Biochemist: The target is acylphosphatase from Bacillota.

Target sequence: MFRLFKKKEKIKRELPPGTIRKEFHFEGNVQNIGFRFEVQSHAMPLGITGYAKNNDDGSVTAELQGSEKNINKVIKSLQNINRIQIDSMTEKEIPLDYYENDFYILY

Starting minibinder sequence: QPESARLDRLQEELFLAQRRYYNLLPQKEEAAAAKREVERVAREIIAQARRDGQPDVVEDMYLFLQGFLQ

Here is the predicted structure of the unmutated complex.
Amino acid sequence: MFRLFKKKEKIKRELPPGTIRKEFHFEGNVQNIGFRFEVQSHAMPLGITGYAKNNDDGSVTAELQGSEKNINKVIKSLQNINRIQIDSMTEKEIPLDYYENDFYILY
Amino acid sequence: QPESARLDRLQEELFLAQRRYYNLLPQKEEAAAAKREVERVAREIIAQARRDGQPDVVEDMYLFLQGFLQ
């Protein structure tokens, strides 16, 4: 989170070969317990871009873009956090975002 | 660059404050002081963002506080 929010312009990025983007849907004890914060905290050091957002039904949507290995590393780390209980997780691959340069929490 | 440097430092402080708070859960009594520190730093970011003329940061931090204090 460089200037935190709302850069004036995004610069199109050259993405490493093998970059993918996945959308995850998480159900369980995943809201109001710091889950989106943990996703961001694990994603940023690995250069993963995307976002995490609370849904009205108590679930969380997250989009993670980076290498599949690093995305899997984030997911494994989240599953090891004792205060967070992921009861259901689904995923699908989605198109890349070439203009995203950080990991955000959407409200 | 002083304004961006201060917001960068405050963002790091907010990150660390949130980590301390969430590490103390689920013991909510022990987490209470850490929760107040998260709020203090968030409000300091709001004040700094207003001085820097960054209304989008102000709006985002108010949304953060609304969700965090619920």
């Amino acid at each position: 989170m460089f200037r935190l929010f709302k850069k004036k312009e995004k610069i199109k990025r050259e993405l490493p070969p093998g970059t993918i983007r996945k959308e995850f849907h998480f159900e369980g004890n995943v809201q109001n317990i710091g889950f989106r914060f943990e996703v961001q905290s694990h994603a940023m050091p690995l250069g993963i871009t995307g976002y995490a957002k609370n849904n009205d039904d108590g679930s969380v949507t997250a989009e993670l873009q980076g290498s599949e290995k690093n995305i899997n590393k984030v997911i494994k780390s989240l599953q090891n956090i004792n205060r967070i209980q992921i009861d259901s997780m689904t995923e699908k691959e989605i198109p890349l975002d070439y203009y995203e340069n950080d990991f955000y929490i959407l409200y | 660059q002083p304004e961006s440097a201060r917001l960068d430092r405050l963002q790091e402080e907010l990150f660390l404050a949130q980590r301390r708070y969430y590490n103390l859960l689920p013991q909510k009594e022990e987490a209470a002081a850490a929760k107040r520190e998260v709020e203090r730093v968030a409000r300091e970011i709001i004040a700094q963002a207003r001085r820097d003329g960054q209304p989008d940061v102000v709006e985002d931090m108010y949304l953060f506080l609304q969700g965090f204090l619920q």

Structural biologist: Effects on binding are judged by computer, so the structures and outcomes here are all predictions rather than measurements.

Biochemist: What does V to L at binder position 57 do?

Structural biologist: Predicted affinity falls, so the starting design remains the running best. V57, in the binder's third helix, rests against target F5. Leucine is also hydrophobic, but the variant has no reliable placement on the target. Its longer, differently branched side chain may fit less well beside that ring.

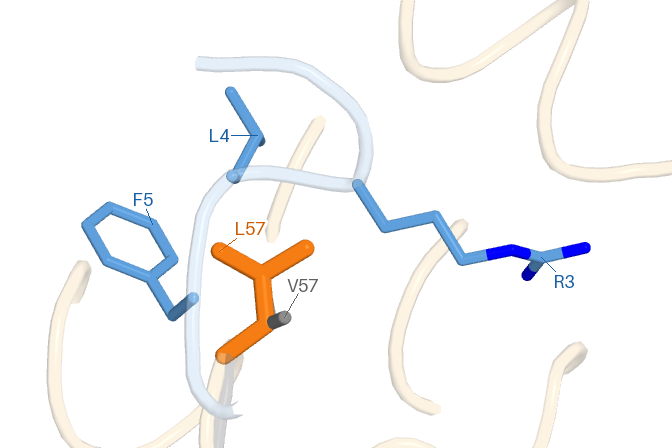
V to L at position 57, overlaid on the earlier pose near target R3, L4 and F5, with the old side chain gray, the new one orange and target residues blue. Here and below, any dashes link polar atoms that lie close in one sampled model; the discussion ignores those that don't recur across predictions.

Biochemist: What about Q to W at position 18 with F to K at position 64?

Structural biologist: The predicted effect is negative. Q18, in the first helix, lies against target F37, and F64, in the third, against target Y107. With both replaced, the binding arrangement is uncertain. Tryptophan could crowd the first site, or lysine could be a poor substitute for an aromatic ring at the second.

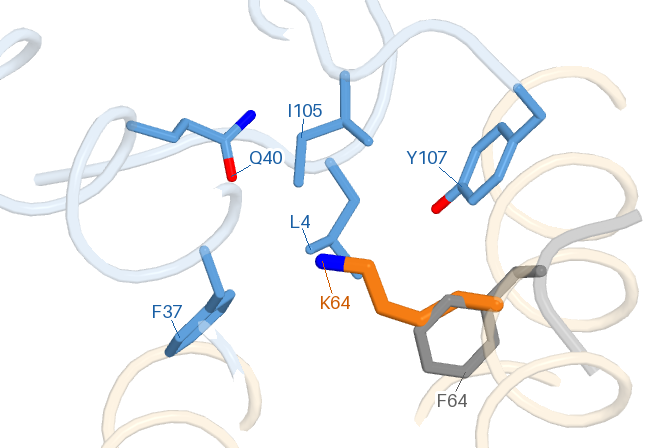
F to K at position 64, with target L4, F37 and Y107.

Biochemist: And E to K at position 3?

Structural biologist: Predicted affinity falls. E3 sits in a loop near the binder's amino terminus and has no lasting contact with the target. Reversing its charge leaves the pose unreliable, which the contacts do not explain.

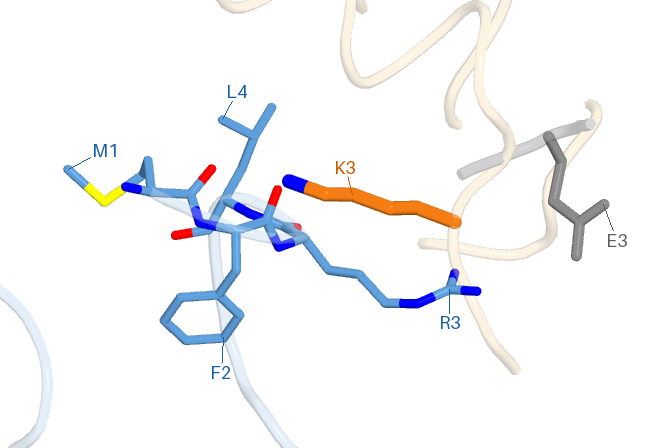
E to K at position 3, overlaid on the earlier pose with target M1, F2, R3 and L4.

Biochemist: How does Y to D at position 22 fare?

Structural biologist: Its predicted effect is negative. Y22, in the first helix, covers target I33, G34 and F37, whereas the aspartate design cannot be placed with confidence. A short, charged side chain probably suits this largely nonpolar patch less well than a broad ring.

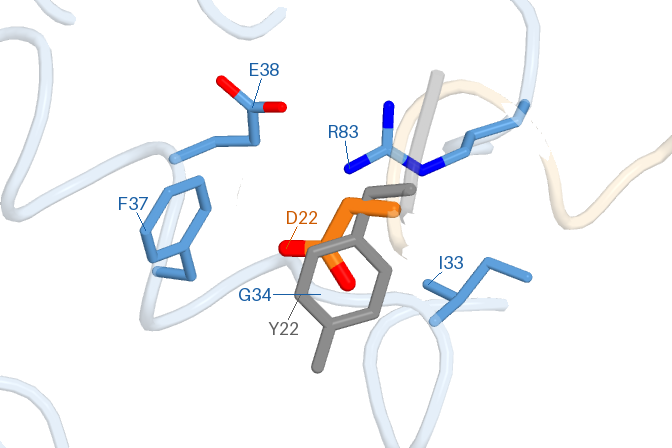
Y to D at position 22, overlaid on the earlier pose with target I33, G34 and F37.

Biochemist: What happens with S to N at position 4?

Structural biologist: Predicted affinity falls here too. S4 is a binder loop residue without a consistent target partner, and the asparagine design has no dependable pose. The contacts offer no reason for this.

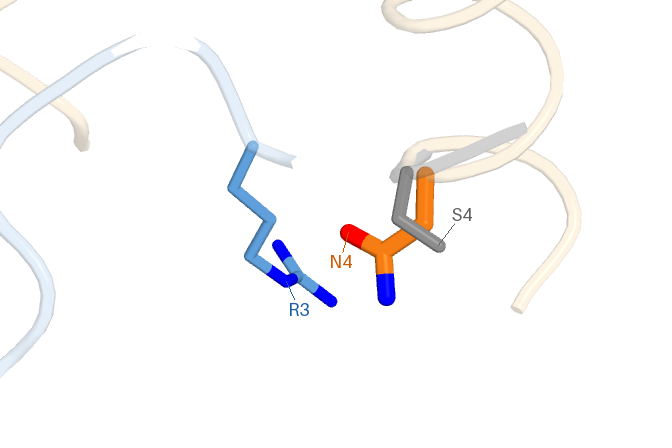
S to N at position 4, overlaid on the earlier pose with target R3.

Biochemist: What about Q to L at position 18 with D to N at position 60?

Structural biologist: Predicted affinity rises, and this design becomes the running best, carrying both substitutions forward. L18 keeps the contact with target F37 and adds target F2, while N60, in the third helix, meets target F5 as aspartate does. Elsewhere, binder L14 now reaches target F2, and binder R19 gains a salt bridge to target E38, though it also approaches the positively charged target R83. A nonpolar leucine plausibly suits the two rings, and a neutral amide may sit more easily beside F5, but neither substitution is tested alone.

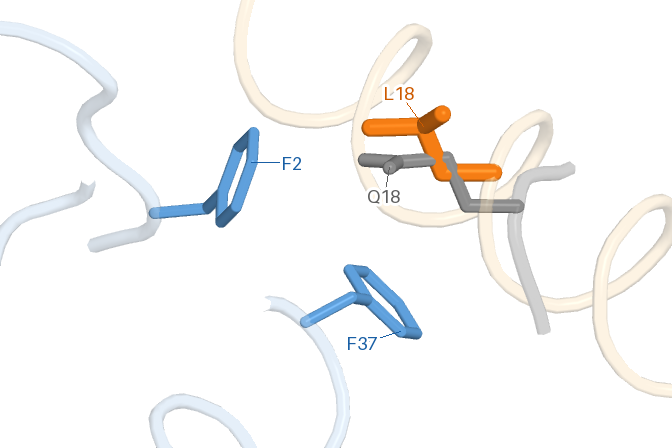
Q to L at position 18, with target F2 and F37.

Biochemist: And Y to K at position 22 with L to P at position 25?

Structural biologist: The predicted effect is strongly negative. In the running best, Y22 covers its nonpolar patch and makes a backbone hydrogen bond to target R83, while L25, in the following loop, touches target I33. The variant has no trustworthy pose. Lysine brings charge to that patch and proline restricts the backbone, so either could contribute.

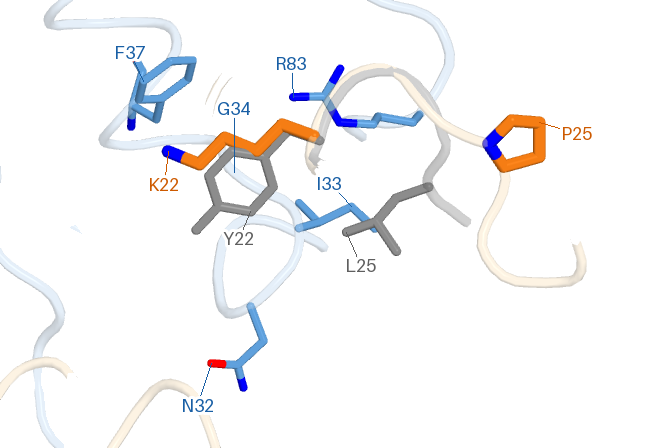
Y to K at position 22 and L to P at position 25, overlaid on the earlier pose with target I33, G34, F37 and R83.

Biochemist: What comes of N to F at position 60 with F to V at position 64?

Structural biologist: Predicted affinity falls. F60 still meets target F5, but V64 loses the contacts that F64 makes with target L4 and Y107. Binder Q11 gains target F5, while binder L14 and M61 lose target F2 and L4, respectively. The lost packing may outweigh the gain, though the two substitutions cannot be separated.

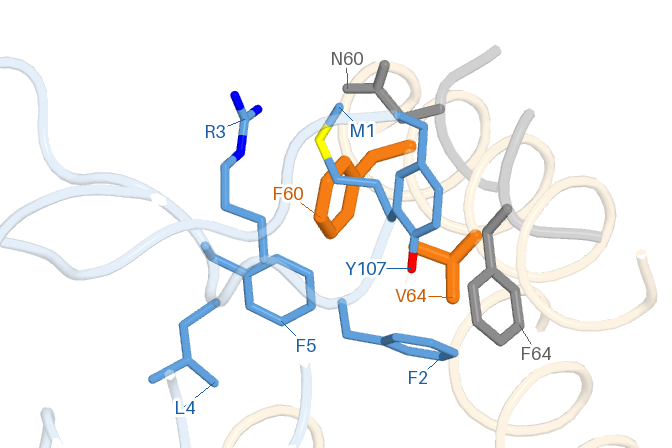
N to F at position 60 and F to V at position 64, with target L4, F5 and Y107.

Biochemist: How about R to L at position 19 with Y to F at position 22?

Structural biologist: Predicted affinity falls sharply. R19, in the first helix, lies along target F37, pairs with E38 and hydrogen bonds to S41. Leucine cannot make those polar interactions, and phenylalanine removes the hydroxyl of binder Y22. The resulting pose is too uncertain to show which loss matters more.

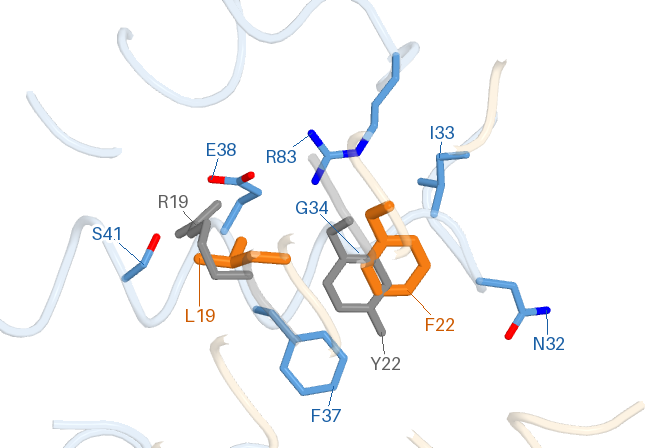
R to L at position 19 and Y to F at position 22, with target I33, F37, E38 and S41.

Biochemist: What does F to L at position 15 do?

Structural biologist: It has a negative predicted effect. Either side chain at this first-helix position touches target F2 and F37, but with leucine, the neighbouring binder L14 loses its contact with F2. The larger, flat ring seems to support this aromatic cluster better.

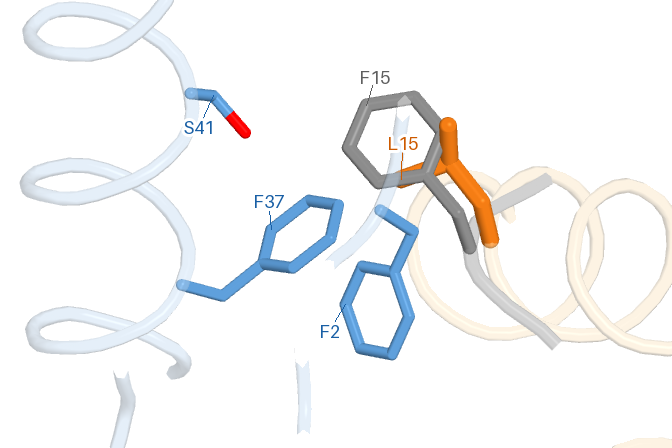
F to L at position 15, with target F2, F37 and S41.

Biochemist: And Q to W at position 11 with R to H at position 19?

Structural biologist: Together their predicted effect is negative. Q11, in the first helix, only grazes target F2, R3 and F5, whereas W11 settles against L4 and F5. H19 keeps target F37 but loses the links to E38 and S41, and binder M61 loses target L4. Those losses may outweigh both the new packing and the removal of a like charge near target R83.

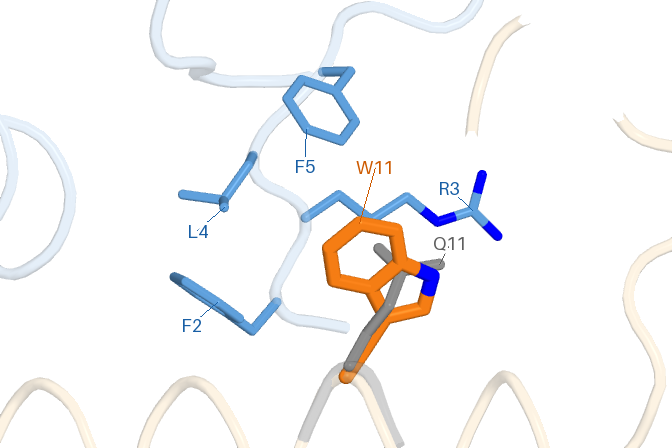
Q to W at position 11, with target F2, R3, L4 and F5.

Biochemist: What about Y to W at position 22?

Structural biologist: Predicted affinity falls steeply. Tyrosine fits against target I33, G34 and F37, but no convincing pose emerges with tryptophan. Being aromatic is apparently not enough, and the double ring may be too bulky here.

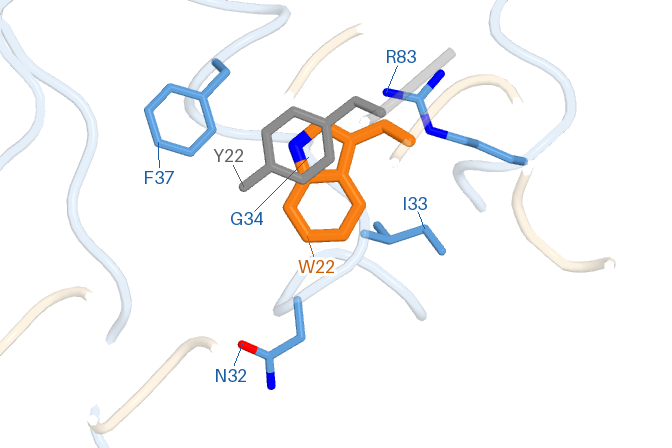
Y to W at position 22, with target I33, G34, F37 and R83.

Biochemist: How does L to R at position 14 fare?

Structural biologist: The predicted effect is strongly negative. L14, in the first helix, nestles against target F2 and L4, and the arginine design cannot be positioned reliably. A charged group is probably costly between these hydrophobic side chains, where it would have less access to water.

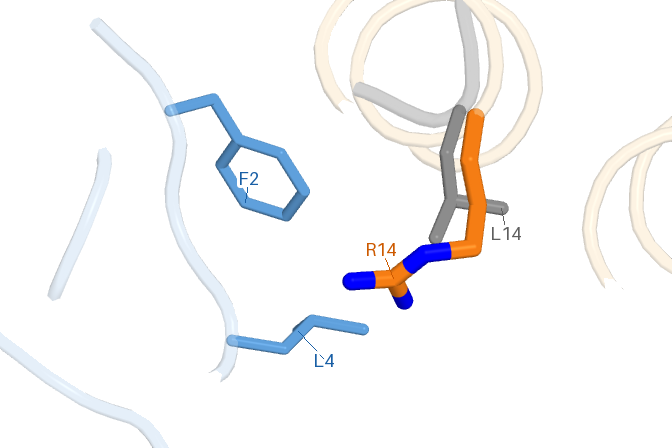
L to R at position 14, overlaid on the earlier pose with target F2 and L4.

Biochemist: What happens with G to D at position 67?

Structural biologist: Predicted affinity rises sharply, and D67 joins L18 and N60 in the new running best. G67, in the third helix, has no persistent target contact. Aspartate forms a salt bridge with target R36 and rests against Y107, although binder F64 loses target L4. The gain likely comes from giving the target arginine an oppositely charged partner while extending the contact surface.

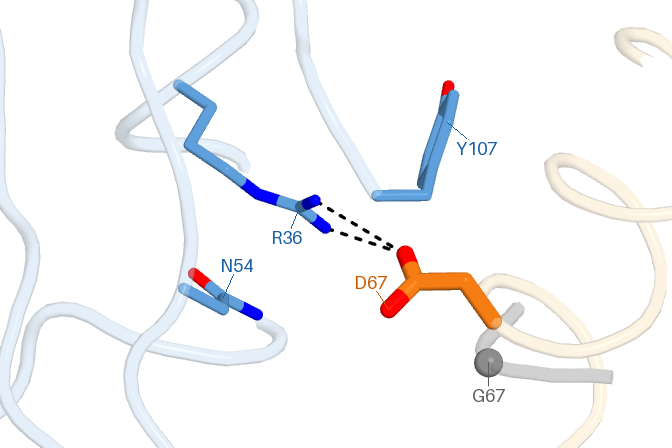
G to D at position 67, with target R36, N54 and Y107.

Biochemist: And Y to Q at position 22 with I to M at position 45?

Structural biologist: There is a large fall in predicted affinity, and the pose becomes uncertain. Glutamine removes the ring that covers target I33, G34 and F37. I45, in the second helix, has no regular target contact. Losing the tyrosine is a plausible cause, but methionine might also disturb the binder's own packing.

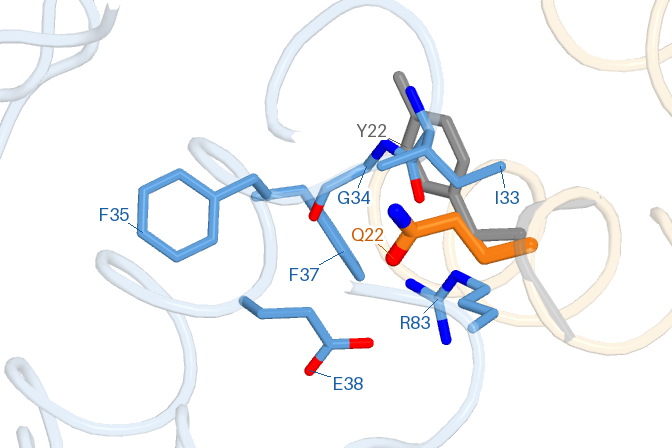
Y to Q at position 22, overlaid on the earlier pose with target I33, G34, F37 and R83.

Biochemist: What does N to Q at position 60 do?

Structural biologist: Predicted affinity is essentially unchanged, and the running best keeps N60. Asparagine sits against target F5, while the longer glutamine only brushes L4 and F5. Close packing by this amide therefore seems to matter little.

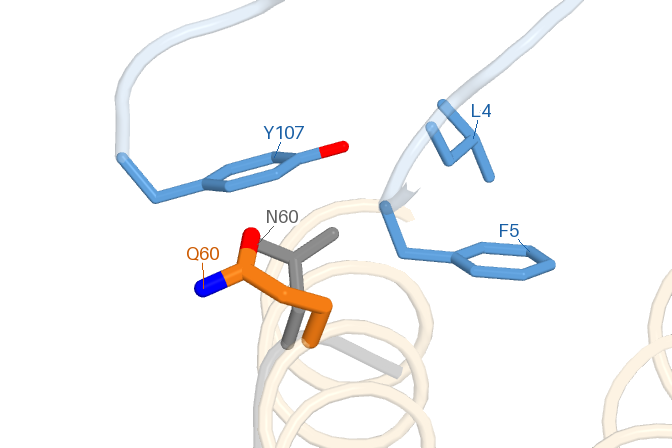
N to Q at position 60, with target L4, F5 and Y107.

Biochemist: What about R to W at position 19 with Y to F at position 22?

Structural biologist: The predicted effect is strongly negative. W19 holds no stable target contact, giving up arginine's interactions with F37, E38 and S41. F22 retains target I33 and G34 but loses F37 and the backbone hydrogen bond to R83. Both positions thus let go of F37, which may help explain the fall without singling out either substitution.

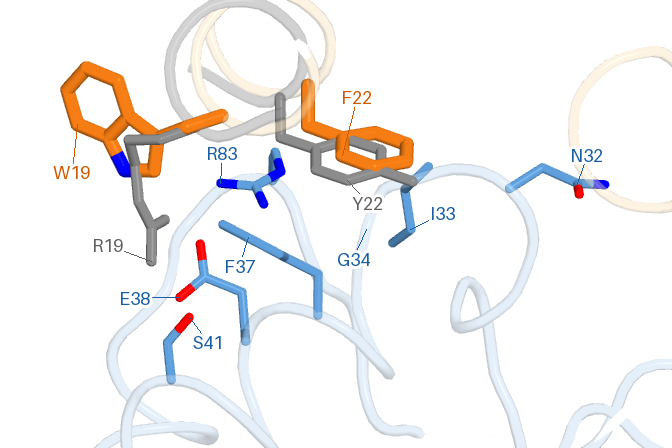
R to W at position 19 and Y to F at position 22, with target I33, G34, F37, E38, S41 and R83.

Biochemist: How about D to N at position 67?

Structural biologist: Predicted affinity falls. N67 still touches target Y107, but a hydrogen bond replaces the salt bridge to R36. Binder F64 regains target L4, while binder L63 loses target Y107. Because aspartate and asparagine are so close in size, the comparison suggests that the negative charge itself is useful.

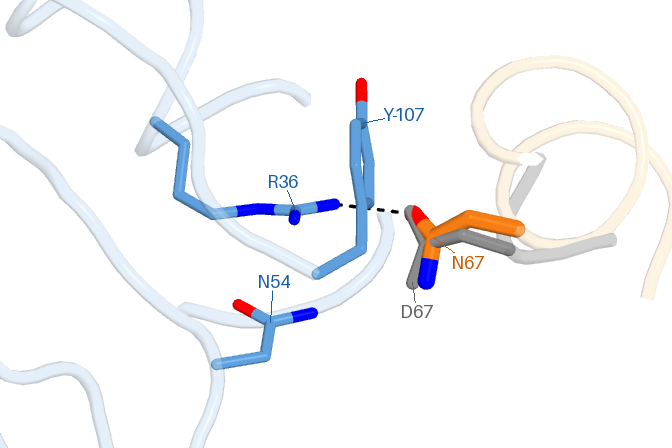
D to N at position 67, with target R36, N54 and Y107.

Biochemist: And F to Y at position 64?

Structural biologist: The predicted effect is negative. Y64 keeps phenylalanine's contact with target Y107 and adds target L4, which binder L14 also gains. These added contacts do not explain the fall, though partly burying a hydroxyl could carry a cost.

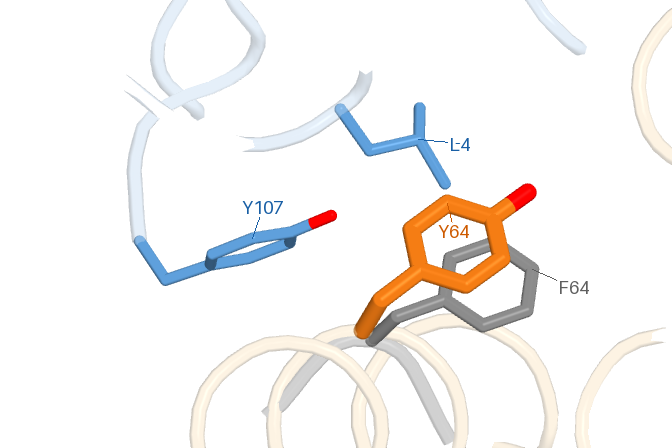
F to Y at position 64, with target L4 and Y107.

Biochemist: Which design is best overall?

Structural biologist: The one combining Q to L at position 18, D to N at position 60 and G to D at position 67. Its predicted affinity is far above that of the start, and its interface is modelled with confidence.

Its sequence is: QPESARLDRLQEELFLALRRYYNLLPQKEEAAAAKREVERVAREIIAQARRDGQPDVVENMYLFLQDFLQ

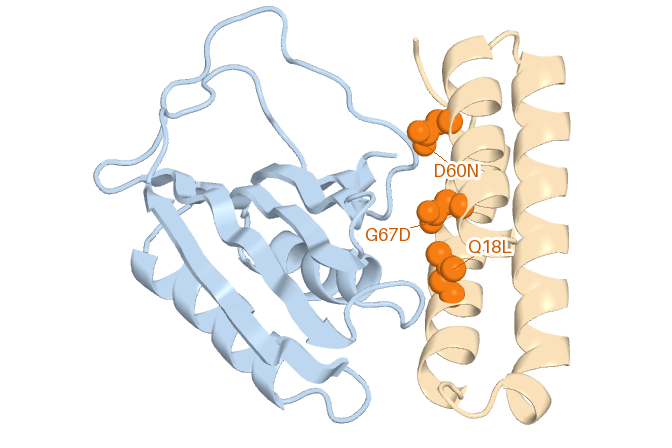
The whole final complex, with the target pale blue, the binder pale orange and the side chains that differ from the start as orange spheres.

Biochemist: So what does this target want from a binder?

Structural biologist: The predictions favor hydrophobic packing supported by well-placed charges. On the binder's first helix, L14, F15 and L18 together cover target F2 and F37, while Y22 lies over target I33, G34 and F37, with binder L25 also reaching I33. On the third helix, V57 and M61 meet target F5 and L4, and L63 and F64 meet target Y107. Position 60 accepts either neutral amide. For charge, they favor aspartate at 67 opposite target R36, and apparently arginine at 19 opposite target E38 and S41, although R19 is only ever replaced alongside another residue.

They argue against putting charge at 14 or 22, exchanging Y22 for tryptophan, shrinking F15 to leucine or neutralizing D67. Even leucine at 57 and tyrosine at 64 lower predicted affinity, so the nonpolar positions appear to need the particular shape and polarity of their side chains as well as general hydrophobicity.